Substitutions in a minibinder against cytokinin riboside 5'-monophosphate phosphoribohydrolase

The target is cytokinin riboside 5'-monophosphate phosphoribohydrolase from Bacteroidaceae.

Target sequence: MKKIGIFCSASESIDKMYFDSARQIGEWIGQTGKTLIYGGASLGLMECVARAVKENGGKVIGVVPTLLEEKNSVSTQPDEIIHTLNLSDRKNVMTEKSDILVALPGGVGTLDEIFHVIAAASIGYHQKKVIFYNEYGFYDELLKALGTLESKGFARKPFSTYYEVANTLEELKEKIY

Starting binder sequence: SRLRGIDLDAFFDQFGIESEDDAERLSMPPVLAFLKRYFREFGGKATQEELFADFVEFTRAFRDYLARKLASQ

Predicted starting complex, target first:
């Protein structure tokens, strides 16, 4: 397992504890010589995780839509930038290039990325899962809602076919390793 | 699409999103409300694959709503 795709917030307003978590994840990815695949933005948890990987000896690949590049929000952390046509192409490239996909806390953009991966897997496009990084229970309500849907008649396959949950860094390391 | 009969702008308006910071902070309540409504209206009728595809469509509509809402500022 060499390439870790991360979906996460680009917002600077998210709680500091999530920045501490993103930094610790990035440090571990770097120290273990893995590659980060991420959205390439110069803000929020995206920049935080990318900086930590680079500072700790890991490789960083940013996947950046060409139109968003013109708005000068692209990070300088990547060793390589893959340019994409649009946001949908970005999601496809991140899914293809990553061995494992991890969702840190984020808003609607992160949720869109998560469910793009899950939906594609459900129709057989790939067999990769998303790991929800659920430190401090950020995804608890979403996961409960999905569990209710699963228990009440939407479960042709267990939803655990498409995602896993790590509630701590140690659980995340075990699922990646 | 099962979203076709839903006035999504009216749906999103009820959550009071006015800024980029609101969009991050308030992204989960519309999602949870949508999933609850989806269960109520389509439980036992829609497939798992349809649920996931409809949810992707919902999140795209939500991003489009936010883009329009915040651009008017």
């Amino acid at each position: 397992m060499k390439k870790i795709g991360i979906f996460c917030s680009a917002s600077e307003s998210i709680d500091k504890m999530y920045f501490d978590s993103a930094r610790q994840i990035g440090e571990w990815i770097g120290q273990t010589g893995k590659t980060l695949i991420y959205g390439g933005a110069s803000l929020g948890l995206m920049e935080c995780v990318a900086r930590a990987v680079k500072e700790n000896g890991g490789k960083v690949i940013g996947v950046v839509p060409t139109l968003l590049e013109e708005k000068n929000s692209v990070s300088t952390q990547p060793d390589e930038i893959i340019h994409t046509l649009n946001l949908s192409d970005r999601k496809n490239v991140m899914t293809e290039k990553s061995d494992i996909l991890v969702a840190l806390p984020g808003g609607v953009g992160t949720l869109d990325e998560i469910f793009h991966v899950i939906a594609a897997a459900s129709i057989g496009y790939h067999q990769k899962k998303v790991i929800f990084y659920n430190e401090y229970g950020f995804y608890d309500e979403l996961l409960k809602a999905l569990g209710t849907l699963e228990s009440k008649g939407f479960a042709r396959k267990p939803f655990s076919t498409y995602y896993e949950v790590a509630n701590t860094l140690e659980e995340l390391k075990e699922k990646i390793y | 699409s099962r979203l076709r009969g839903i006035d999504l702008d009216a749906f999103f308006d009820q959550f009071g999103i006015e800024s980029e910071d609101d969009a991050e902070r308030l992204s989960m309540p519309p999602v949870l409300a949508f999933l609850k409504r989806y269960f109520r209206e389509f439980g036992g009728k829609a497939t798992q694959e349809e649920l996931f595809a409809d949810f992707v469509e919902f999140t795209r509509a939500f991003r489009d709503y936010l883009a329009r809402k915040l651009a008017s500022q």

All structures, and the effect of every sequence change, are inferred from computational predictions rather than measured.

Step 1. F39H, in helix 2 of the binder, has an essentially neutral predicted effect. Histidine lies against target L149 and K152 just as phenylalanine does, and binder Q48 picks up a contact with target A155. The site appears to accept a smaller, more polar ring without profiting from it. The starting design remains the running best.

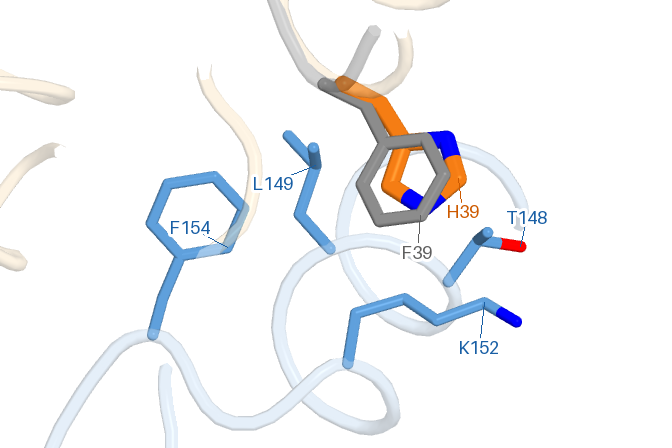
Binder substitution F39H with target T148, L149, K152 and F154, showing the old side chain in gray, the new one in orange and target residues in blue. The close-ups each come from a single predicted structure, whose polar contacts are dashed; some don't hold up in repeat predictions, and the text doesn't count them.

Step 2. F62M, in helix 3, is predicted to diminish binding sharply. The original phenylalanine rests on target V108, whereas the methionine variant cannot be placed on the target with confidence. Since methionine is also nonpolar, the shape and rigidity of the ring may matter beyond its hydrophobicity. The binder keeps F62.

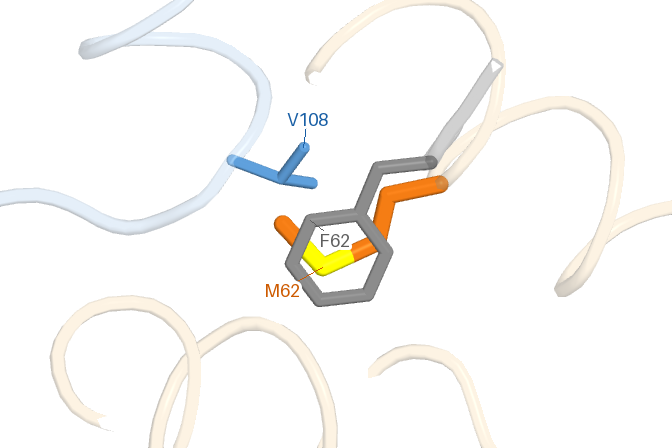
Binder substitution F62M beside target V108.

Step 3. For F42Y, in helix 2, predicted binding is about unchanged. Both rings only graze target F154, so the added hydroxyl probably sits too far toward the edge of the interface to matter. The substitution is not carried forward.

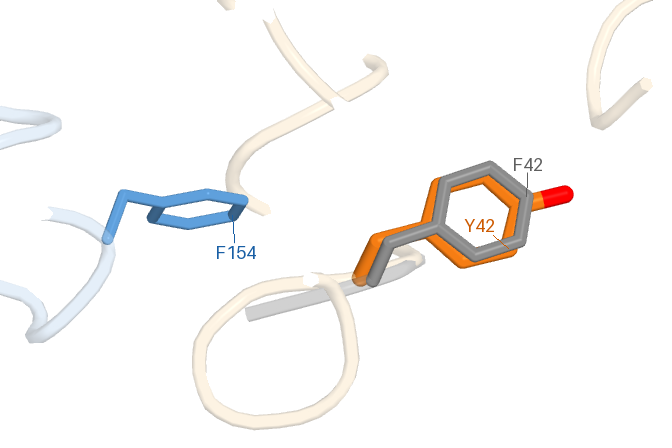
Binder substitution F42Y, drawn with target F154.

Step 4. Y38F, also in helix 2, has a strongly negative predicted effect and is dropped. The tyrosine lies against target F154, and removing just its hydroxyl leaves no reliable model of the complex. That hydroxyl shows no hydrogen bond to the target, so the contacts do not explain the size of the loss.

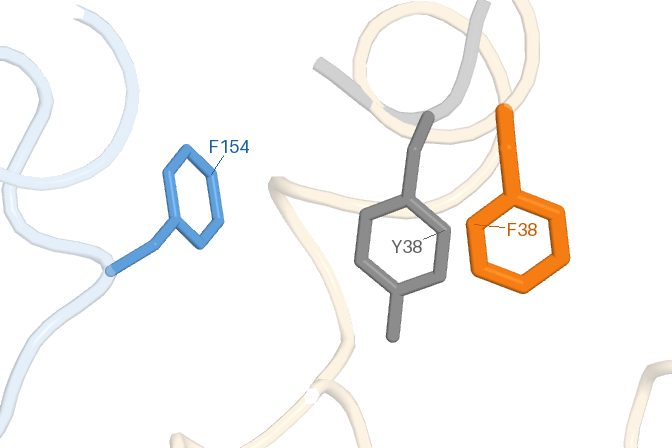
Binder substitution Y38F next to target F154.

Step 5. F55L, in helix 3, is predicted to boost binding substantially. Leucine keeps the contact that phenylalanine makes with target F115, and binder V31 and T59 now reach the same ring. Binder Q48 also meets target R156, while binder E24 loses its hydrogen bond to the backbone of target G107. A plausible reading is that the smaller hydrophobic side chain lets both helices close around F115. This variant becomes the running best.

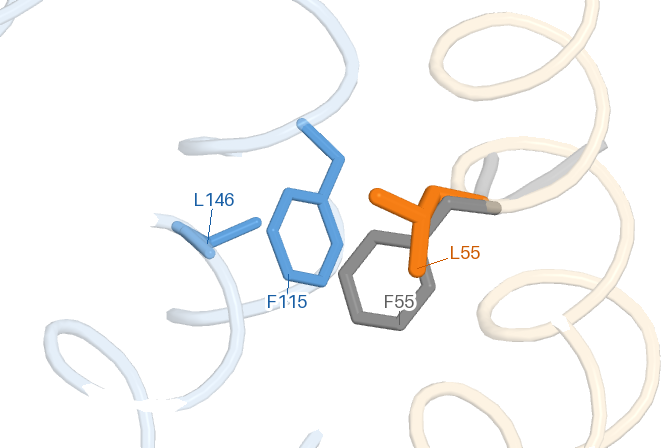
Binder substitution F55L with target F115 and L146.

Step 6. V31L, in helix 2, makes little difference to predicted binding. Valine touches target F115, and the longer leucine extends to L111 and L142 as well. Elsewhere, binder D21 and E24 gain hydrogen bonds and M28 reaches target F138, but binder S27 and Q48 lose hydrogen bonds and L35 leaves target L149. The gains and losses may simply cancel, and V31 is retained.

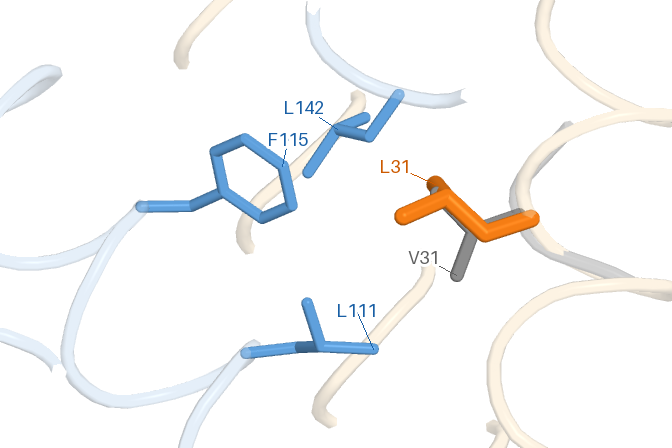
Binder substitution V31L among target L111, F115 and L142.

Step 7. The predicted effect of L32R + Q48W is strongly negative, and the variant has no dependable binding orientation. In the running best, L32 of helix 2 lies on target E141 and L142. Binder Q48, in helix 3, sits against target R156 and F159 and hydrogen bonds to Y162 and the K157 backbone. Tryptophan probably cannot reproduce those bonds, and arginine replaces a nonpolar contact with a charge. Either could be responsible, and neither is kept.

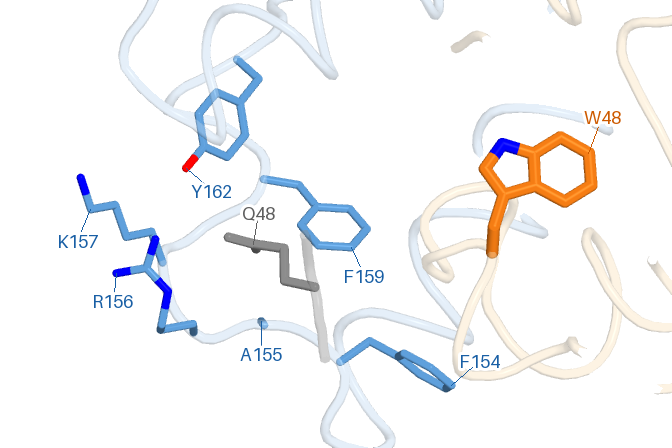
Binder substitution Q48W, overlaid on the earlier design's pose, with target F154, A155, R156, K157, F159 and Y162.

Step 8. T47M, in the loop before helix 3, is predicted to diminish binding. Neither side chain does more than brush target F154. Binder L51, however, loses its contact with that ring, although binder E24 regains its bond to target G107 and binder Q48 meets target A155. The cost may be indirect, arising from a shift in the loop and the start of the helix. T47 stays.

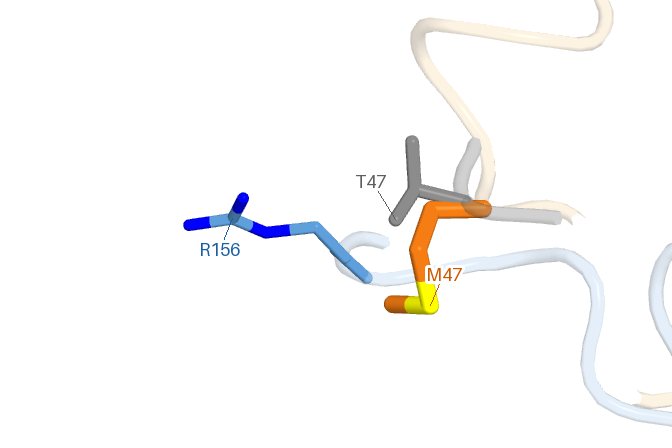
Binder substitution T47M, shown with target R156.

Step 9. With F62R, the predicted effect is large and negative. The phenylalanine that covers target V108 gives way to a flexible, charged side chain, and no trustworthy pose results. Together with the methionine variant, this suggests that neither length nor partial hydrophobicity replaces the ring on this nonpolar patch. The running best is unchanged.

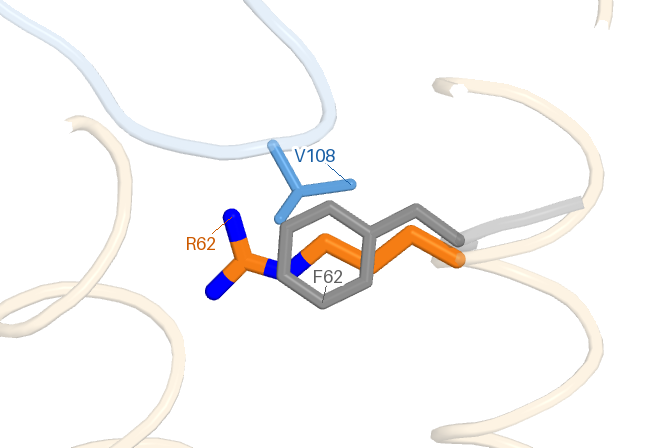
Binder substitution F62R beside target V108.

Step 10. R60E, in helix 3, has a positive predicted effect. Arginine makes only marginal contact with target D112, whereas glutamate forms a salt bridge with target K91. Binder Q48 also adds a hydrogen bond to the backbone of target F154. The new carboxylate lies near the similarly charged D112, but pairing with the lysine apparently outweighs that repulsion. R60E joins F55L in the running best.

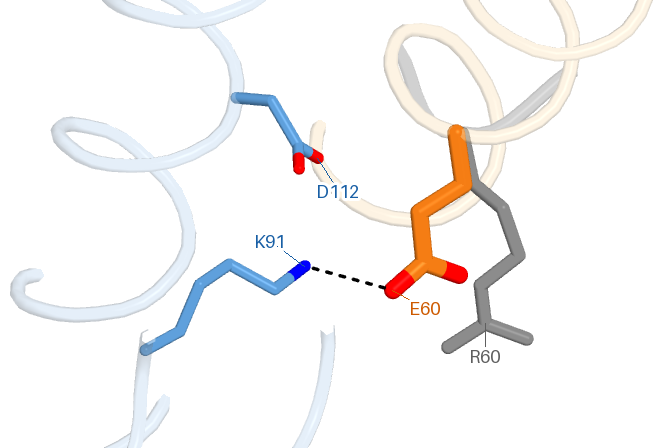
Binder substitution R60E with target K91 and D112.

Step 11. Q48L + T59Y, both in helix 3, are predicted to diminish binding greatly and are discarded. Leucine still contacts target F159 and Y162 and has a main-chain hydrogen bond with F154, but it lacks glutamine's bonds to Y162 and the K157 backbone. Tyrosine keeps threonine's contacts with target L111, D112 and F115 and adds V108, yet loses the hydrogen bond to D112. Binder V31, L51 and F52 also part from target F115, F154 and S122, respectively. Lost polar pairing and crowding could both contribute, and the two substitutions cannot be separated.

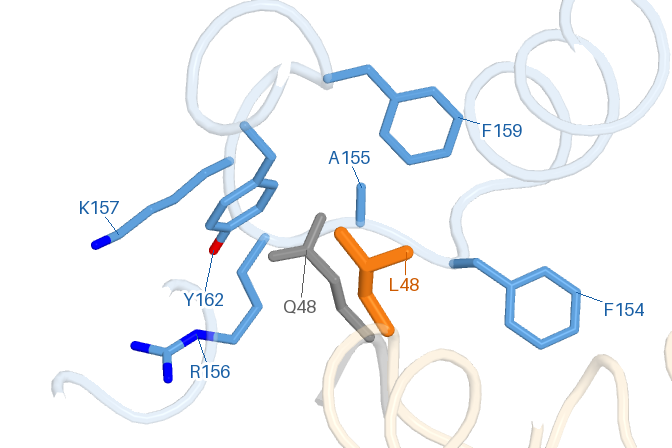
Binder substitution Q48L with target F154, A155, R156, K157, F159 and Y162.

Step 12. For L55T + T59E, the predicted effect is severely negative, with no confident placement of the binder. Both original residues contact target F115, and T59 hydrogen bonds to target D112. Threonine at 55 would offer the ring less nonpolar surface, while glutamate at 59 would put a negative charge beside D112. Their individual shares are unknown, and the pair is not adopted.

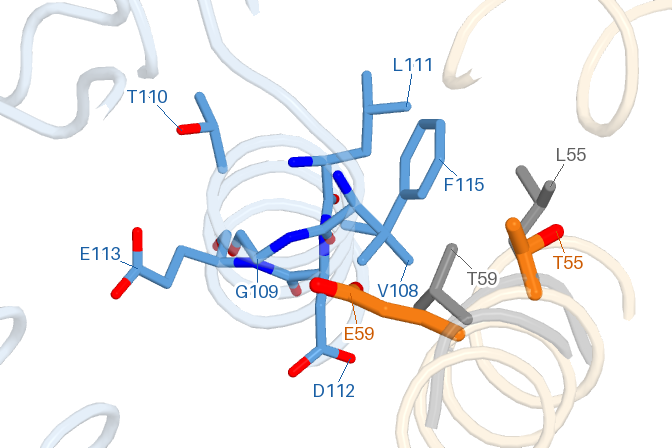
Binder substitutions L55T + T59E, overlaid on the earlier design's pose, with target V108 through E113 and F115.

Step 13. L32K is predicted to diminish binding. Leucine lies against target E141 and L142; lysine forms a salt bridge with E141 but gives up L142. A new contact between binder M28 and target F138 does not make up the difference. Hydrophobic packing seems to be worth more here than a charge pair, so the binder keeps L32.

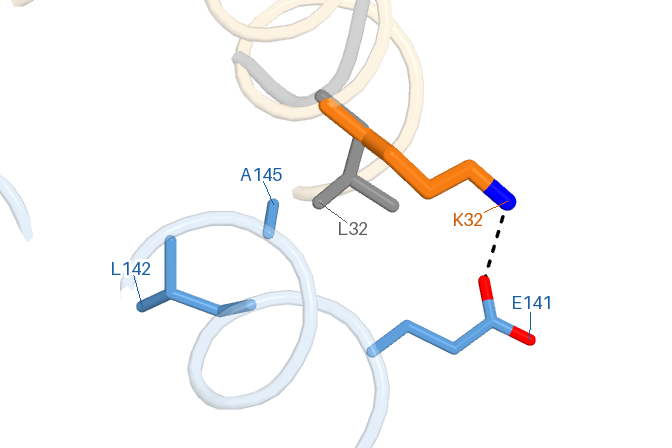
Binder substitution L32K near target E141, L142 and A145.

Step 14. E24L, in helix 2, leaves predicted binding much as it is. Glutamate touches target S11 and hydrogen bonds to S9 and the G107 backbone. Leucine instead settles against target S13 and I14. Either the new packing offsets the lost bonds or those bonds contribute little, and the running best stands.

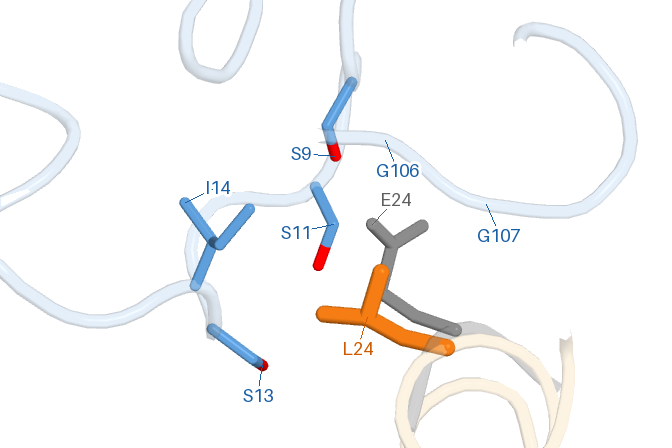
Binder substitution E24L with target S9, S11, S13, I14, G106 and G107.

Step 15. The predicted effect of E24V is likewise neutral. Valine retains only the contact with target S11, making neither glutamate's hydrogen bonds nor leucine's alternative contacts. This favors the view that position 24 contributes little, perhaps because water competes for these polar loop groups. E24 is left in place.

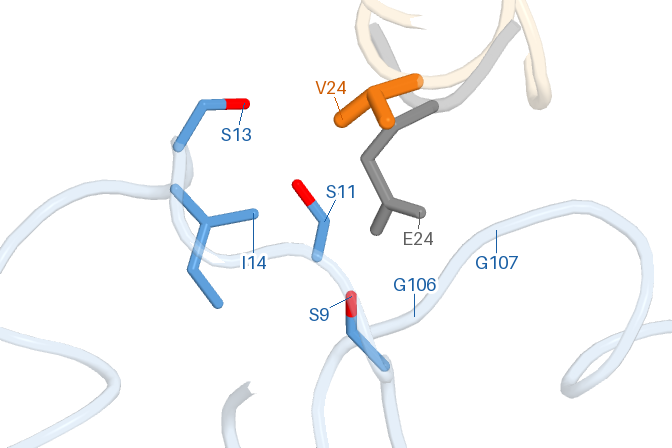
Binder substitution E24V with target S9, S11, S13, I14, G106 and G107.

Step 16. P30V + G43V is predicted to boost binding. Position 30, in helix 2, has no consistent target contact as either residue, though removing proline may steady the helix. In the following loop, V43 presses against target F154, which glycine hardly reaches. Binder M28 and V31 gain contacts with target F138 and L111, respectively, while binder L35 loses target L149. Binder Q48 now bonds to the F154 backbone through its own main chain. Either substitution or both may supply the benefit, and both enter the running best.

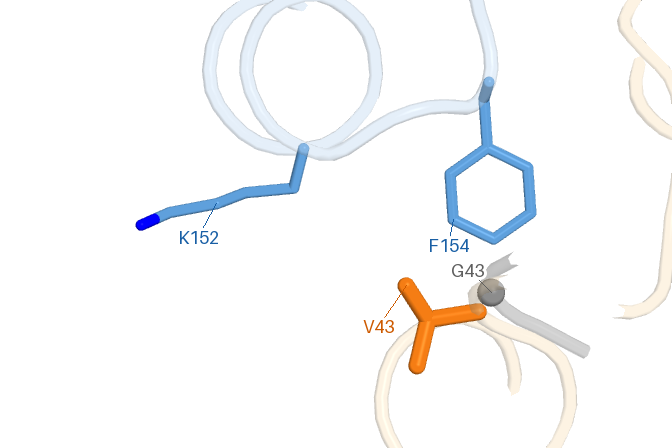
Binder substitution G43V beside target K152 and F154.

Step 17. F39D + L55R has a strongly negative predicted effect, and the complex is no longer modelled with confidence. In the running best, F39 lies on target L149 and K152, and L55 on target F115. Placing charges at these largely nonpolar contacts is probably costly, although the loss cannot be assigned to either substitution alone. Neither is carried forward.

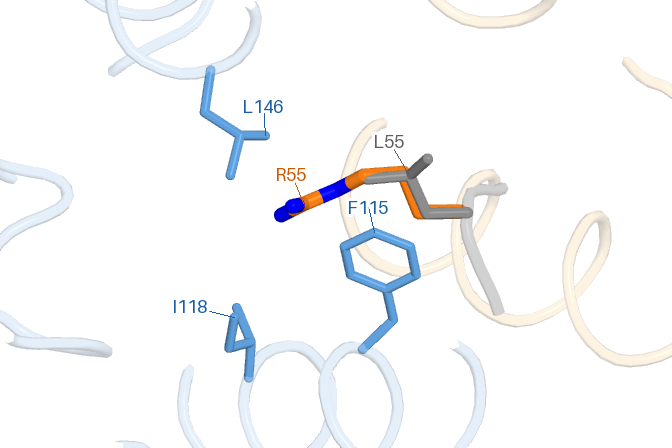
Binder substitution L55R, overlaid on the earlier design's pose, with target F115, I118 and L146.

The overall best design carries P30V + G43V + F55L + R60E. It is predicted to bind far better than the starting design, with a confidently modelled interface.

Final binder sequence: SRLRGIDLDAFFDQFGIESEDDAERLSMPVVLAFLKRYFREFVGKATQEELFADLVEFTEAFRDYLARKLASQ

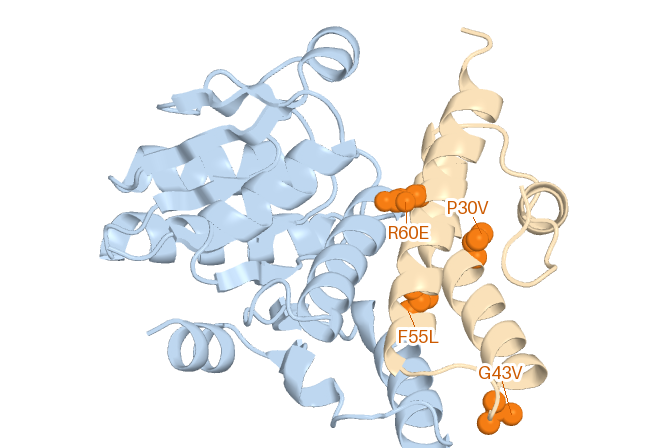
The final complex, with the target in pale blue, the binder in pale orange and side chains that differ from the start as orange spheres.

Against this target, the predictions favor a closely fitted hydrophobic face on binder helices 2 and 3. Binder V31, L55, V56 and T59 surround target F115, and leucine suits position 55 much better than phenylalanine. Position 62 favors phenylalanine over methionine or arginine against target V108, and position 32 favors leucine over lysine. Around target F154, the favored arrangement includes binder Y38 with its hydroxyl, L51 and V43, the last supported only in combination with V30. Binder M28 and F52 also make broad nonpolar contacts, although neither is varied here.

The favored polar residues each have a specific partner: binder E60 pairs with target K91, binder T59 and R63 with target D112, and binder Q48 with target Y162 and the loop backbone around K157. Evidence for Q48 and T59 comes from paired substitutions, and for R63 from contacts alone. Binder positions 24, 31, 39 and 42 tolerate the single replacements examined, without gain. The predictions argue against methionine at 47 and, less directly, against bulky rings at 48 or 59 and charges at 39, 55 or 59. They also caution against trading established hydrophobic packing for a new salt bridge.